Nanobody design review: thiosulfate sulfurtransferase GlpE

Target, GlpE from Jeotgalicoccus: MEVNINEVKNLLKEENVEILDVREPQELVDDGYIEGTHHIPMSEFDVETVPLDKSKKYYVMCLAGGRSARVVEYMEKCGFDATNLEGGIKAYTGEKLYK

Starting nanobody, numbered sequentially: QVQLVETGGGLVQAGGSLRLSCVASGGSLSITLLGWFRQAPGKERDFVAGISVSRGTQYYQDSVKGRFTISRDNAKNTVYLQMNSLKPEDTAVYYCKAKLFDYDTLVLDYYVWGRGTLVTVSS

Computed backbone of the complex, before any changes:
């Protein structure tokens, strides 16, 4: 299912949870990013080559939720516990970092 | 169609070093991620190392950290695996893998594999 992006700071406090930002690198430069998230661009997303832990619960975000929903679908087919963060960085109201 | 050719395998004594090369050629789709995998006799194929084309981020299986180094030569479409302090447990066929990505279709599961190169580490 989906969870609102503005839950991300609460999710980051949970044990055994990781937040994945699947935007392309330039988007983090242009639009900022959320501290504590892990960046794996959708274009480079391969669960066999990028080591992910099947025992963890993943939440996935992008600009608005479209791309991250595709990544969640892929991750679920591969046996991961993944949930889409609805709204993406576009709907995020908390503090952002910039590179 | 993208093709991957591995070279550099061979027989080496324990404690020795080898450098594997994987050359990518052909195809129109962008290669976004390159990796090395290995398959020992009677075992499933196992991840060894990976590298992001755009970011240069390197990924390693825990058992090879500090001994193996993945690197890439952008000019030659080549990825390398430098293997130092080799152990008999590293004996396997080593395969190169490329992730392809089409920014128009956004397909996530398009990969190409090489045919492999045999590495044998004797004690």
């Amino acid at each position: 299912m989906e969870v609102n992006i503005n839950e991300v700071k609460n999710l980051l406090k949970e044990e055994n949870v990781e937040i994945l930002d699947v935007r392309e690198p330039q988007e983090l430069v242009d639009d900022g990013y959320i501290e504590g998230t892990h960046h794996i661009p959708m274009s480079e997303f391969d669960v066999e080559t990028v080591p992910l832990d099947k025992s963890k619960k993943y939440y996935v975000m992008c600009l608005a939720g479209g791309r991250s929903a595709r990544v969640v679908e892929y991750m679920e087919k591969c046996g991961f516990d993944a949930t889409n963060l609805e709204g993406g960085i576009k709907a995020y109201t908390g503090e952002k970092l910039y590179k | 169609q993208v093709q991957l050719v591995e070279t550099g395998g061979g027989l080496v004594q324990a404690g020795g070093s080898l450098r594997l090369s994987c050359v990518a050629s052909g195809g129109s789709l962008s290669i976004t991620l390159l990796g090395w995998f290995r398959q020992a006799p009677g075992k499933e194929r196992d991840f060894v190392a990976g590298i992001s084309v755009s970011r240069g981020t390197q990924y390693y299986q825990d058992s090879v950290k500090g001994r193996f180094t993945i690197s890439r030569d952008n000019a030659k479409n080549t990825v390398y695996l430098q293997m130092n302090s080799l152990k008999p447990e590293d004996t396997a066929v080593y395969y190169c893998k490329a992730k392809l990505f089409d920014y128009d279709t956004l397909v996530l599961d398009y990969y190409v594999w090489g045919r492999g190169t045999l590495v044998t580490v004797s004690s």

All structures and mutation effects were inferred from computational predictions, and none was measured.

Step 1. The mutations were Thr57→Val, Lys99→Leu, Leu106→Gln and Tyr111→His. Only Lys99 had substantial contacts, lying along target residues 43–45. The set was predicted to help binding and became the reference. Leu99 rested on target Glu44 and Asp46, while Gln106 hydrogen-bonded to target Arg70 through both backbone and side chain, a possible source of the gain.

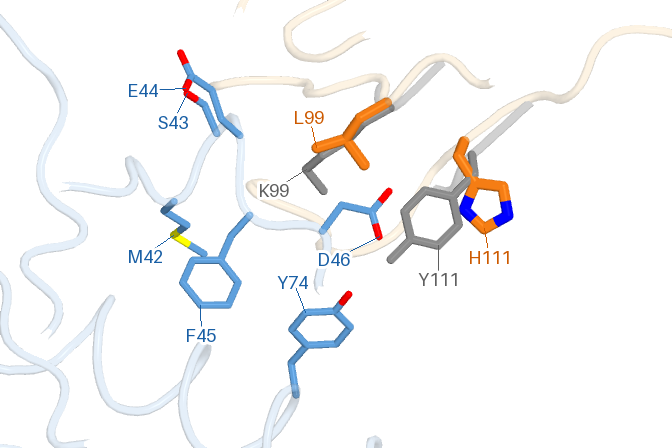
Lys99→Leu and Tyr111→His (old side chains gray, new orange) with target Glu44, Asp46 and Tyr74 (blue). Only one of the repeated predictions is pictured each time, with dashes for its possible hydrogen bonds; the text follows the consensus of the predictions, so the two can differ.

Step 2. Leu34→Val and Ser54→Arg accompanied the reversions Leu99→Lys and Gln106→Leu. Ser54 had hydrogen-bonded to target Glu44, and Leu34 had grazed target Thr49. The variant likely ranked alongside the reference, which stayed. Arg54 paired with target Glu24 and Lys99 regained its contacts, perhaps offsetting the lost side-chain bond to target Arg70.

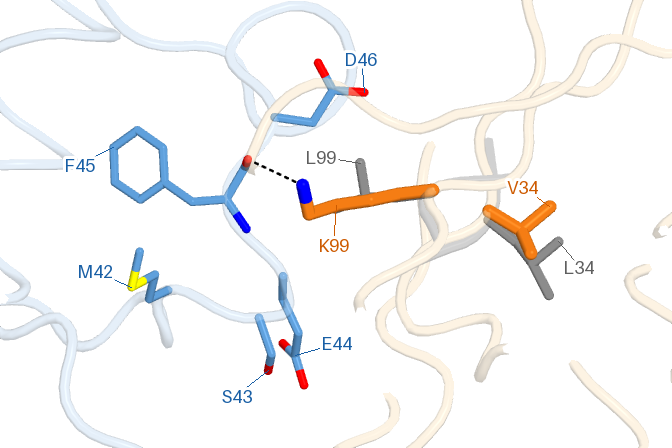
Leu99→Lys and Leu34→Val with target Met42 through Asp46.

Step 3. Gly35→Ala, Tyr59→Lys, Leu99→Phe and Tyr103→Phe came together. Tyr59 had covered target Val50 and Pro51, and Tyr103 target Ser43. The combination likely strongly disfavored complex formation. Both phenylalanines kept contact, but Lys59 left the nonpolar patch, as did binder Phe47, suggesting that a flexible, charged side chain replaced the ring poorly.

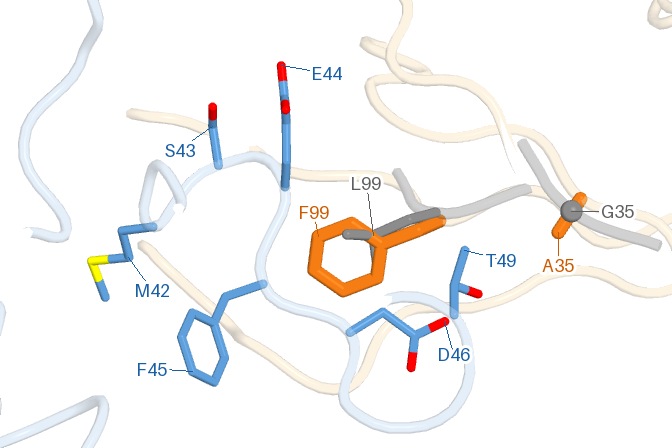
Leu99→Phe and Gly35→Ala with target Glu44, Phe45, Asp46 and Thr49.

Step 4. Consider Ser52→Asn, Arg55→Leu, Leu99→Gln and Tyr103→Asn. On the target, Arg55 had touched Pro25 and Pro41, bonded to the His39 backbone and formed a salt bridge with Glu44. These mutations were predicted to hurt binding badly. Leu55 kept only target Pro25, and positions 99 and 103 largely disengaged. Leucine's inability to replace arginine's polar bonds probably contributed.

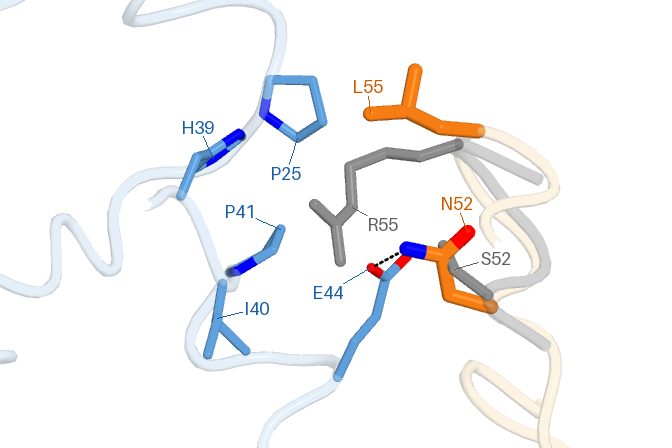
Arg55→Leu and Ser52→Asn with target Pro25, His39, Pro41 and Glu44.

Step 5. This step combined Leu33→Ile, Leu34→Asn, Phe101→Tyr and Asp109→Glu. Leu33 had sat against target Thr49 and Val50, and Phe101 against target Met42 and Ser43. The variant likely ranked far below the reference. Asn34 bonded to target Asp46 and Glu109 to target Lys77, but binder Ile33 and Thr32 lost their contacts, so disturbing CDR1 may have outweighed the new bonds.

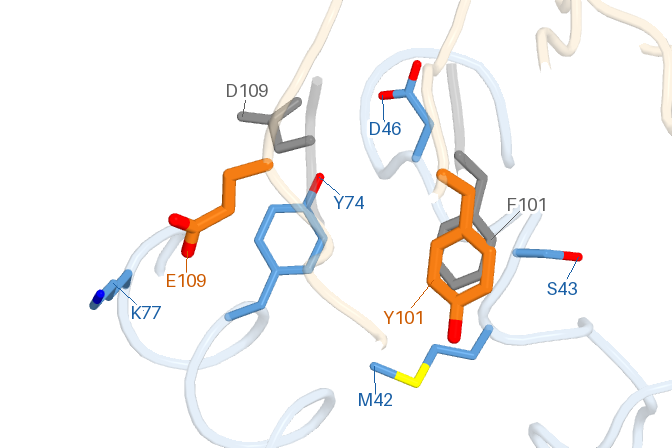
Phe101→Tyr and Asp109→Glu with target Met42, Ser43 and Lys77.

Step 6. Next came Thr32→Asn, Gly35→Leu, Ser52→Phe and Tyr103→Thr. Thr32 had hydrogen-bonded to the target's Ser43 backbone, and Ser52 to its Glu44. The changes likely worked heavily against complex formation. No reliable pose emerged; bulk at two formerly small positions may have crowded the interface.

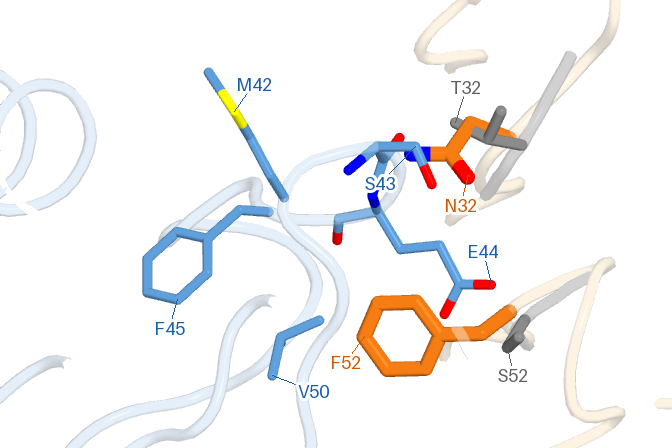
Ser52→Phe and Thr32→Asn laid onto the reference pose, with target Ser43 and Glu44.

Step 7. Take Thr32→Ser, Leu99→Glu, Thr105→Val and Leu108→Trp. Thr105's backbone had bonded to target Arg70, and Leu108 had nestled against target Met42, Val71 and Tyr74. Predicted binding suffered greatly. Ser32 and Trp108 preserved their contacts, but Val105 lost its bond and Glu99 approached target Asp46, where like charges probably repelled.

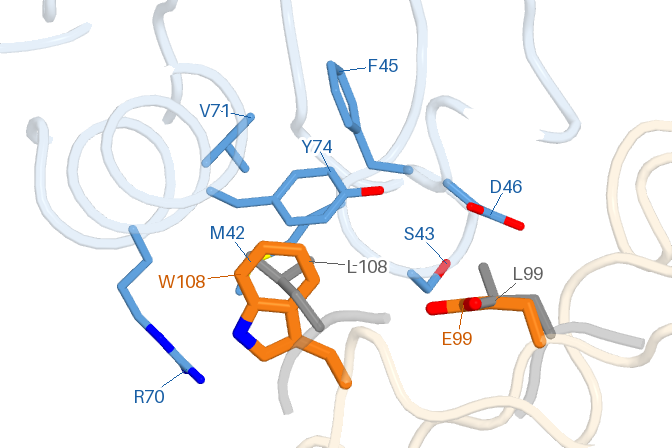
Leu108→Trp and Leu99→Glu with target Met42, Asp46, Val71 and Tyr74.

Step 8. The mutations were Gly50→His, Ser54→Leu, Tyr59→Arg and Leu99→Trp. Gly50 had just reached target Thr49, beside the patch under binder Tyr59. With these, the binder likely fell far below the reference. It could not be placed confidently, so crowding by the larger side chains remained only a guess.

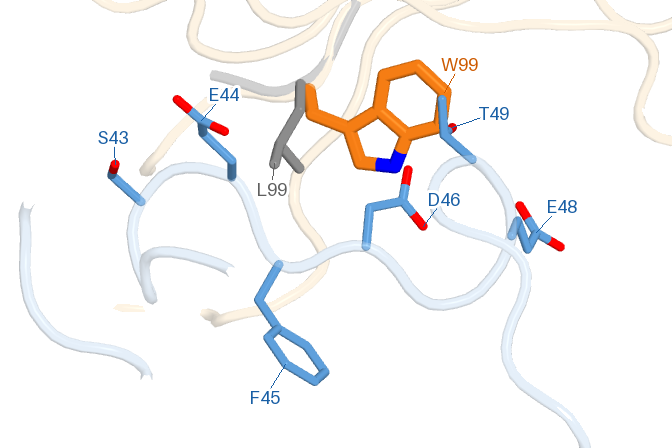
Leu99→Trp laid onto the reference pose, with target Glu44, Phe45 and Asp46.

Step 9. Arg55→Asn, Leu99→Gly, Thr105→Glu and Asp109→Phe replaced residues that had contacted target Glu44, Asp46, Arg70 and Tyr74, respectively. They likely made complex formation much less favorable. Phe109 touched target Asp46, but the other three held no steady contact. Losing three attachment points plausibly outweighed any relief of charge repulsion at position 109.

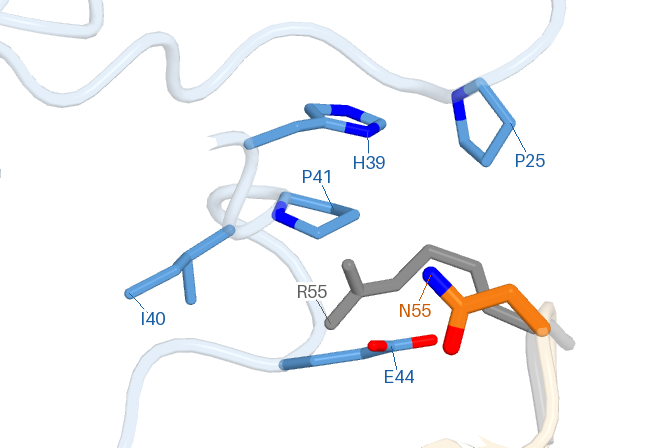
Arg55→Asn with target Pro25, His39, Pro41 and Glu44.

Step 10. Arg55→Asn returned with Leu34→Ile, Phe101→Pro and Tyr103→Gly. Both aromatic rings had leaned on target Ser43. The set was predicted to weaken binding sharply. Asn55 and Gly103 were disengaged, and Pro101 kept target Ser43 but lost Met42. The replacements were probably too short to reach their former partners.

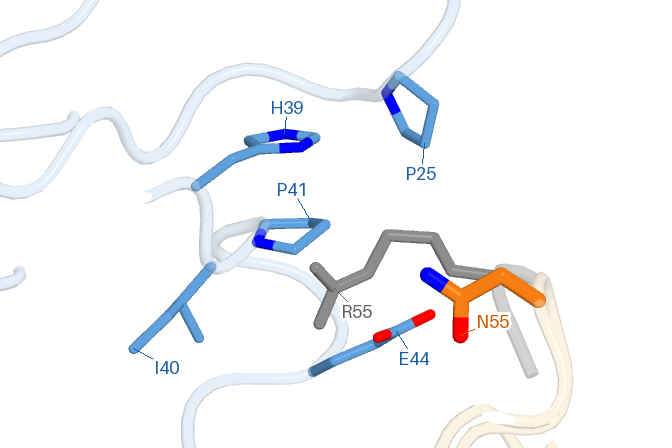
Arg55→Asn with target His39, Ile40, Pro41 and Glu44.

Step 11. This step introduced Leu34→Trp, Gly50→Thr, Arg55→Thr and Leu108→Glu. The first two positions had skimmed target Thr49, while Arg55 had held target Glu44 and Leu108 a nonpolar patch. The variant likely ranked far beneath the reference. Its pose was uncertain, though losing arginine and putting charge against target Met42 and Val71 could both have been costly.

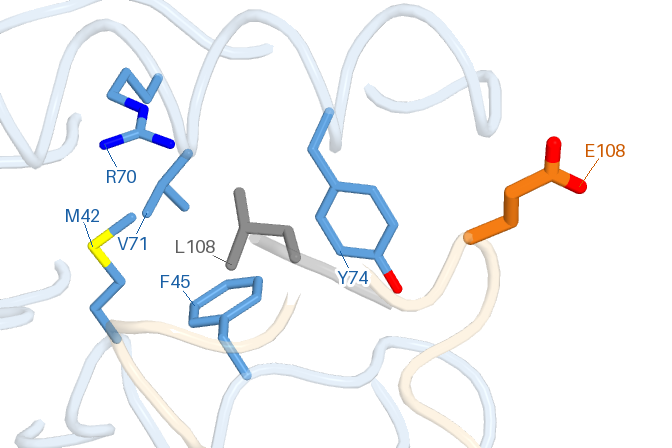
Leu108→Glu laid onto the reference pose, with target Met42, Val71 and Tyr74.

Step 12. Ser54→Met, Tyr59→Met, Phe101→Tyr and Asp109→Met altered contacts with target Glu44, Pro51, Met42 and Tyr74, respectively. Together they likely strongly disfavored complex formation. Met59 and binder Phe47 lost target Pro51, and neither binder position 52 nor 54 still hydrogen-bonded to target Glu44. As in step 3, removing Tyr59 may have loosened its neighbors.

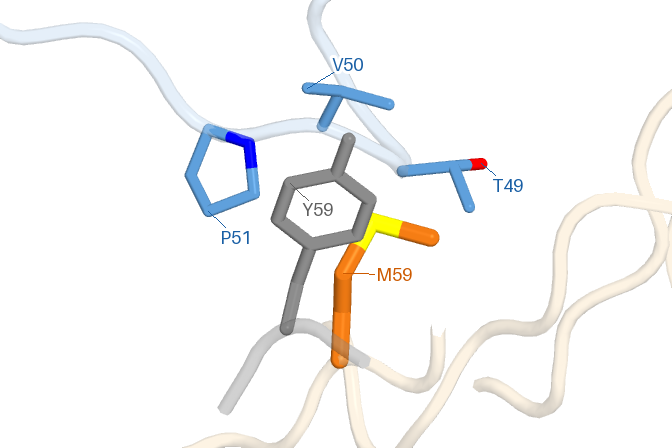
Tyr59→Met with target Thr49, Val50 and Pro51.

Step 13. Consider Ser28→Thr, Ser30→Pro, Leu34→Val and Ser54→Glu. Only Ser54 had a firm contact, its hydrogen bond to target Glu44. The set was predicted to help binding and became the reference. Binder Arg55, Tyr103 and Gln106 gained packing against target Glu44, Glu24 and Met42, respectively. Glu54 sat near those same two glutamates, so its own contacts did not explain the gain; Pro30 may have stiffened CDR1 usefully.

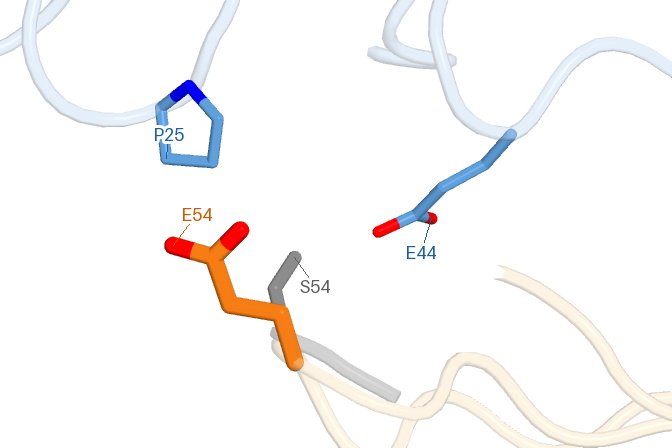
Ser54→Glu with target Pro25 and Glu44.

Step 14. Next came Glu54→Asn, Leu99→Ser, Gln106→Asp and Asp109→Val. Gln106 had engaged target Met42, Arg67 and Arg70. The variant likely ranked below the reference. Ser99 hydrogen-bonded to target Asp46 and Asp106 formed a salt bridge with target Arg70, but these perhaps failed to repay packing lost against target Glu44, Arg67 and Tyr74.

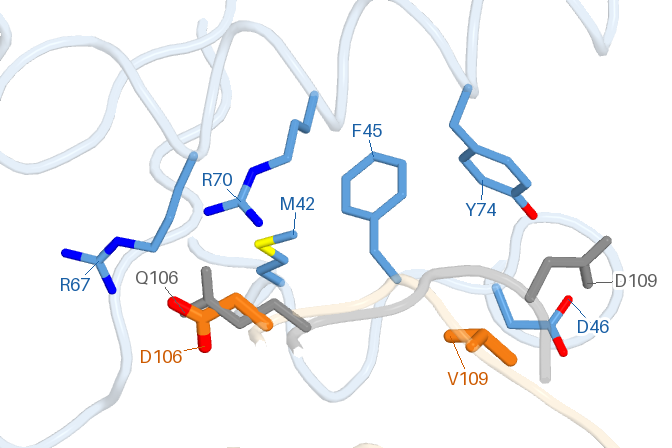
Gln106→Asp and Asp109→Val with target Asp46, Arg67, Arg70 and Tyr74.

Step 15. The mutations were Lys97→Tyr, Phe101→Asp, Tyr103→Asp and Gln106→Met. Lys97 had formed salt bridges with target Asp46 and Glu48. The combination likely hindered complex formation severely. No dependable pose resulted, but removing a positive charge and adding two negative ones probably suited this acidic surface poorly.

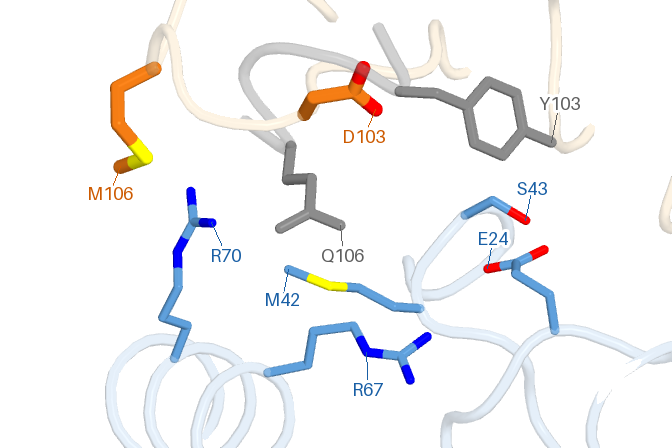
Gln106→Met and Tyr103→Asp laid onto the reference pose, with target Glu24, Ser43 and Arg70.

Step 16. Take Glu54→Lys, Tyr59→Met, Thr105→Trp and Asp109→Met. Glu54 had faced two target glutamates, Tyr59 had covered target Val50 and Pro51, and Thr105 had bonded to target Arg70. Predicted binding dropped steeply. Lys54 paired with target Glu24, but Met59 lost target Pro51, and Trp105 and binder Gln106 each lost a bond to target Arg70, which probably mattered more.

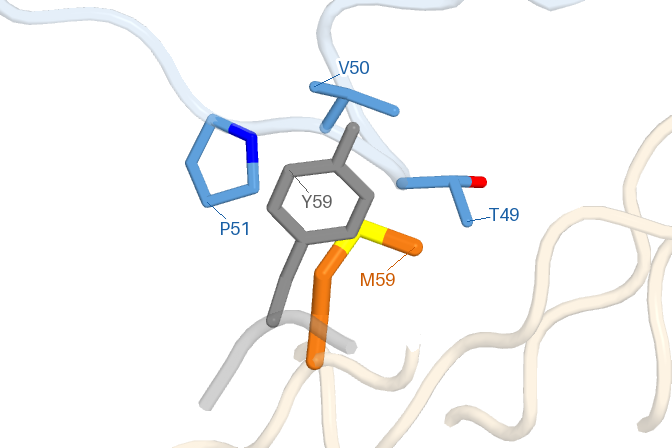
Tyr59→Met with target Thr49, Val50 and Pro51.

Step 17. Gly50→Thr, Tyr103→His, Gln106→Trp and Val107→Trp came together. Tyr103 had touched target Glu24 and Ser43, and Gln106 had bonded to target Arg70. The set likely disfavored complex formation. Trp106 packed broadly but made no hydrogen bonds. Thr50 met target Thr49 and may have displaced binder Leu33 and Phe47, which lost contacts along target residues 49–51.

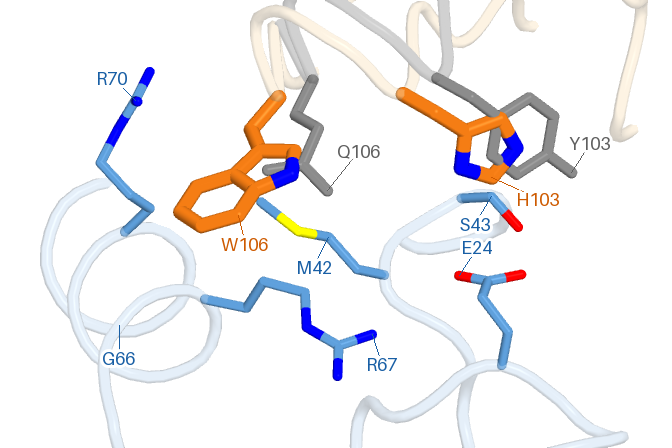
Gln106→Trp and Tyr103→His with target Glu24, Met42, Arg67 and Arg70.

The best design was that of step 13, which also carried the mutations of step 1 and was predicted to bind far better than the start, with a confidently modelled interface: QVQLVETGGGLVQAGGSLRLSCVASGGTLPITLVGWFRQAPGKERDFVAGISVERGVQYYQDSVKGRFTISRDNAKNTVYLQMNSLKPEDTAVYYCKALLFDYDTQVLDYHVWGRGTLVTVSS

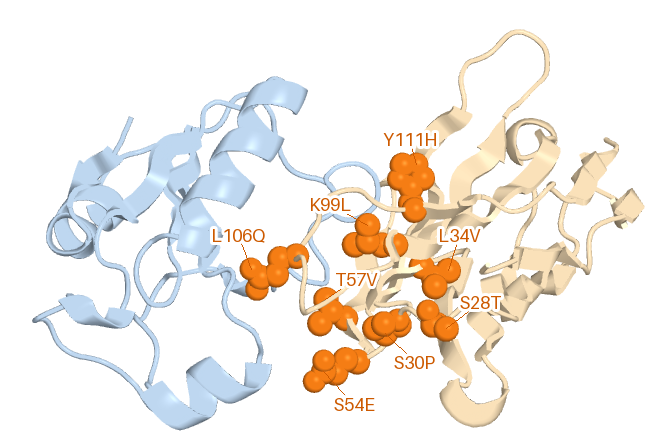
The final complex, with the target pale blue, the binder pale orange and side chains differing from the start as orange spheres.

The predictions favor a binder that meets the target's acidic loop with positive charge: Arg55, supported by Ser52, at target Glu44, and Lys97 at target Asp46 and Glu48. They favor nonpolar or aromatic cover from Leu33, Phe47 and Tyr59 over target residues 49–51, from Phe101 and Tyr103 around target Ser43, and from Leu108 on target Met42, Val71 and Tyr74. Hydrogen bonds from Thr32 to target Ser43, and from Gln106 and the Thr105 backbone to target Arg70, complete the interface. Binder position 54 appeared to tolerate either charge, and position 99 leucine or lysine.

The predictions argue against shortening binder Arg55, removing the Tyr59 ring, enlarging Gly35 or Gly50, placing acids at 99, 101, 103 or 108, and trading packing for an extra salt bridge. Because every step changed several residues, these preferences for individual positions remain inferences.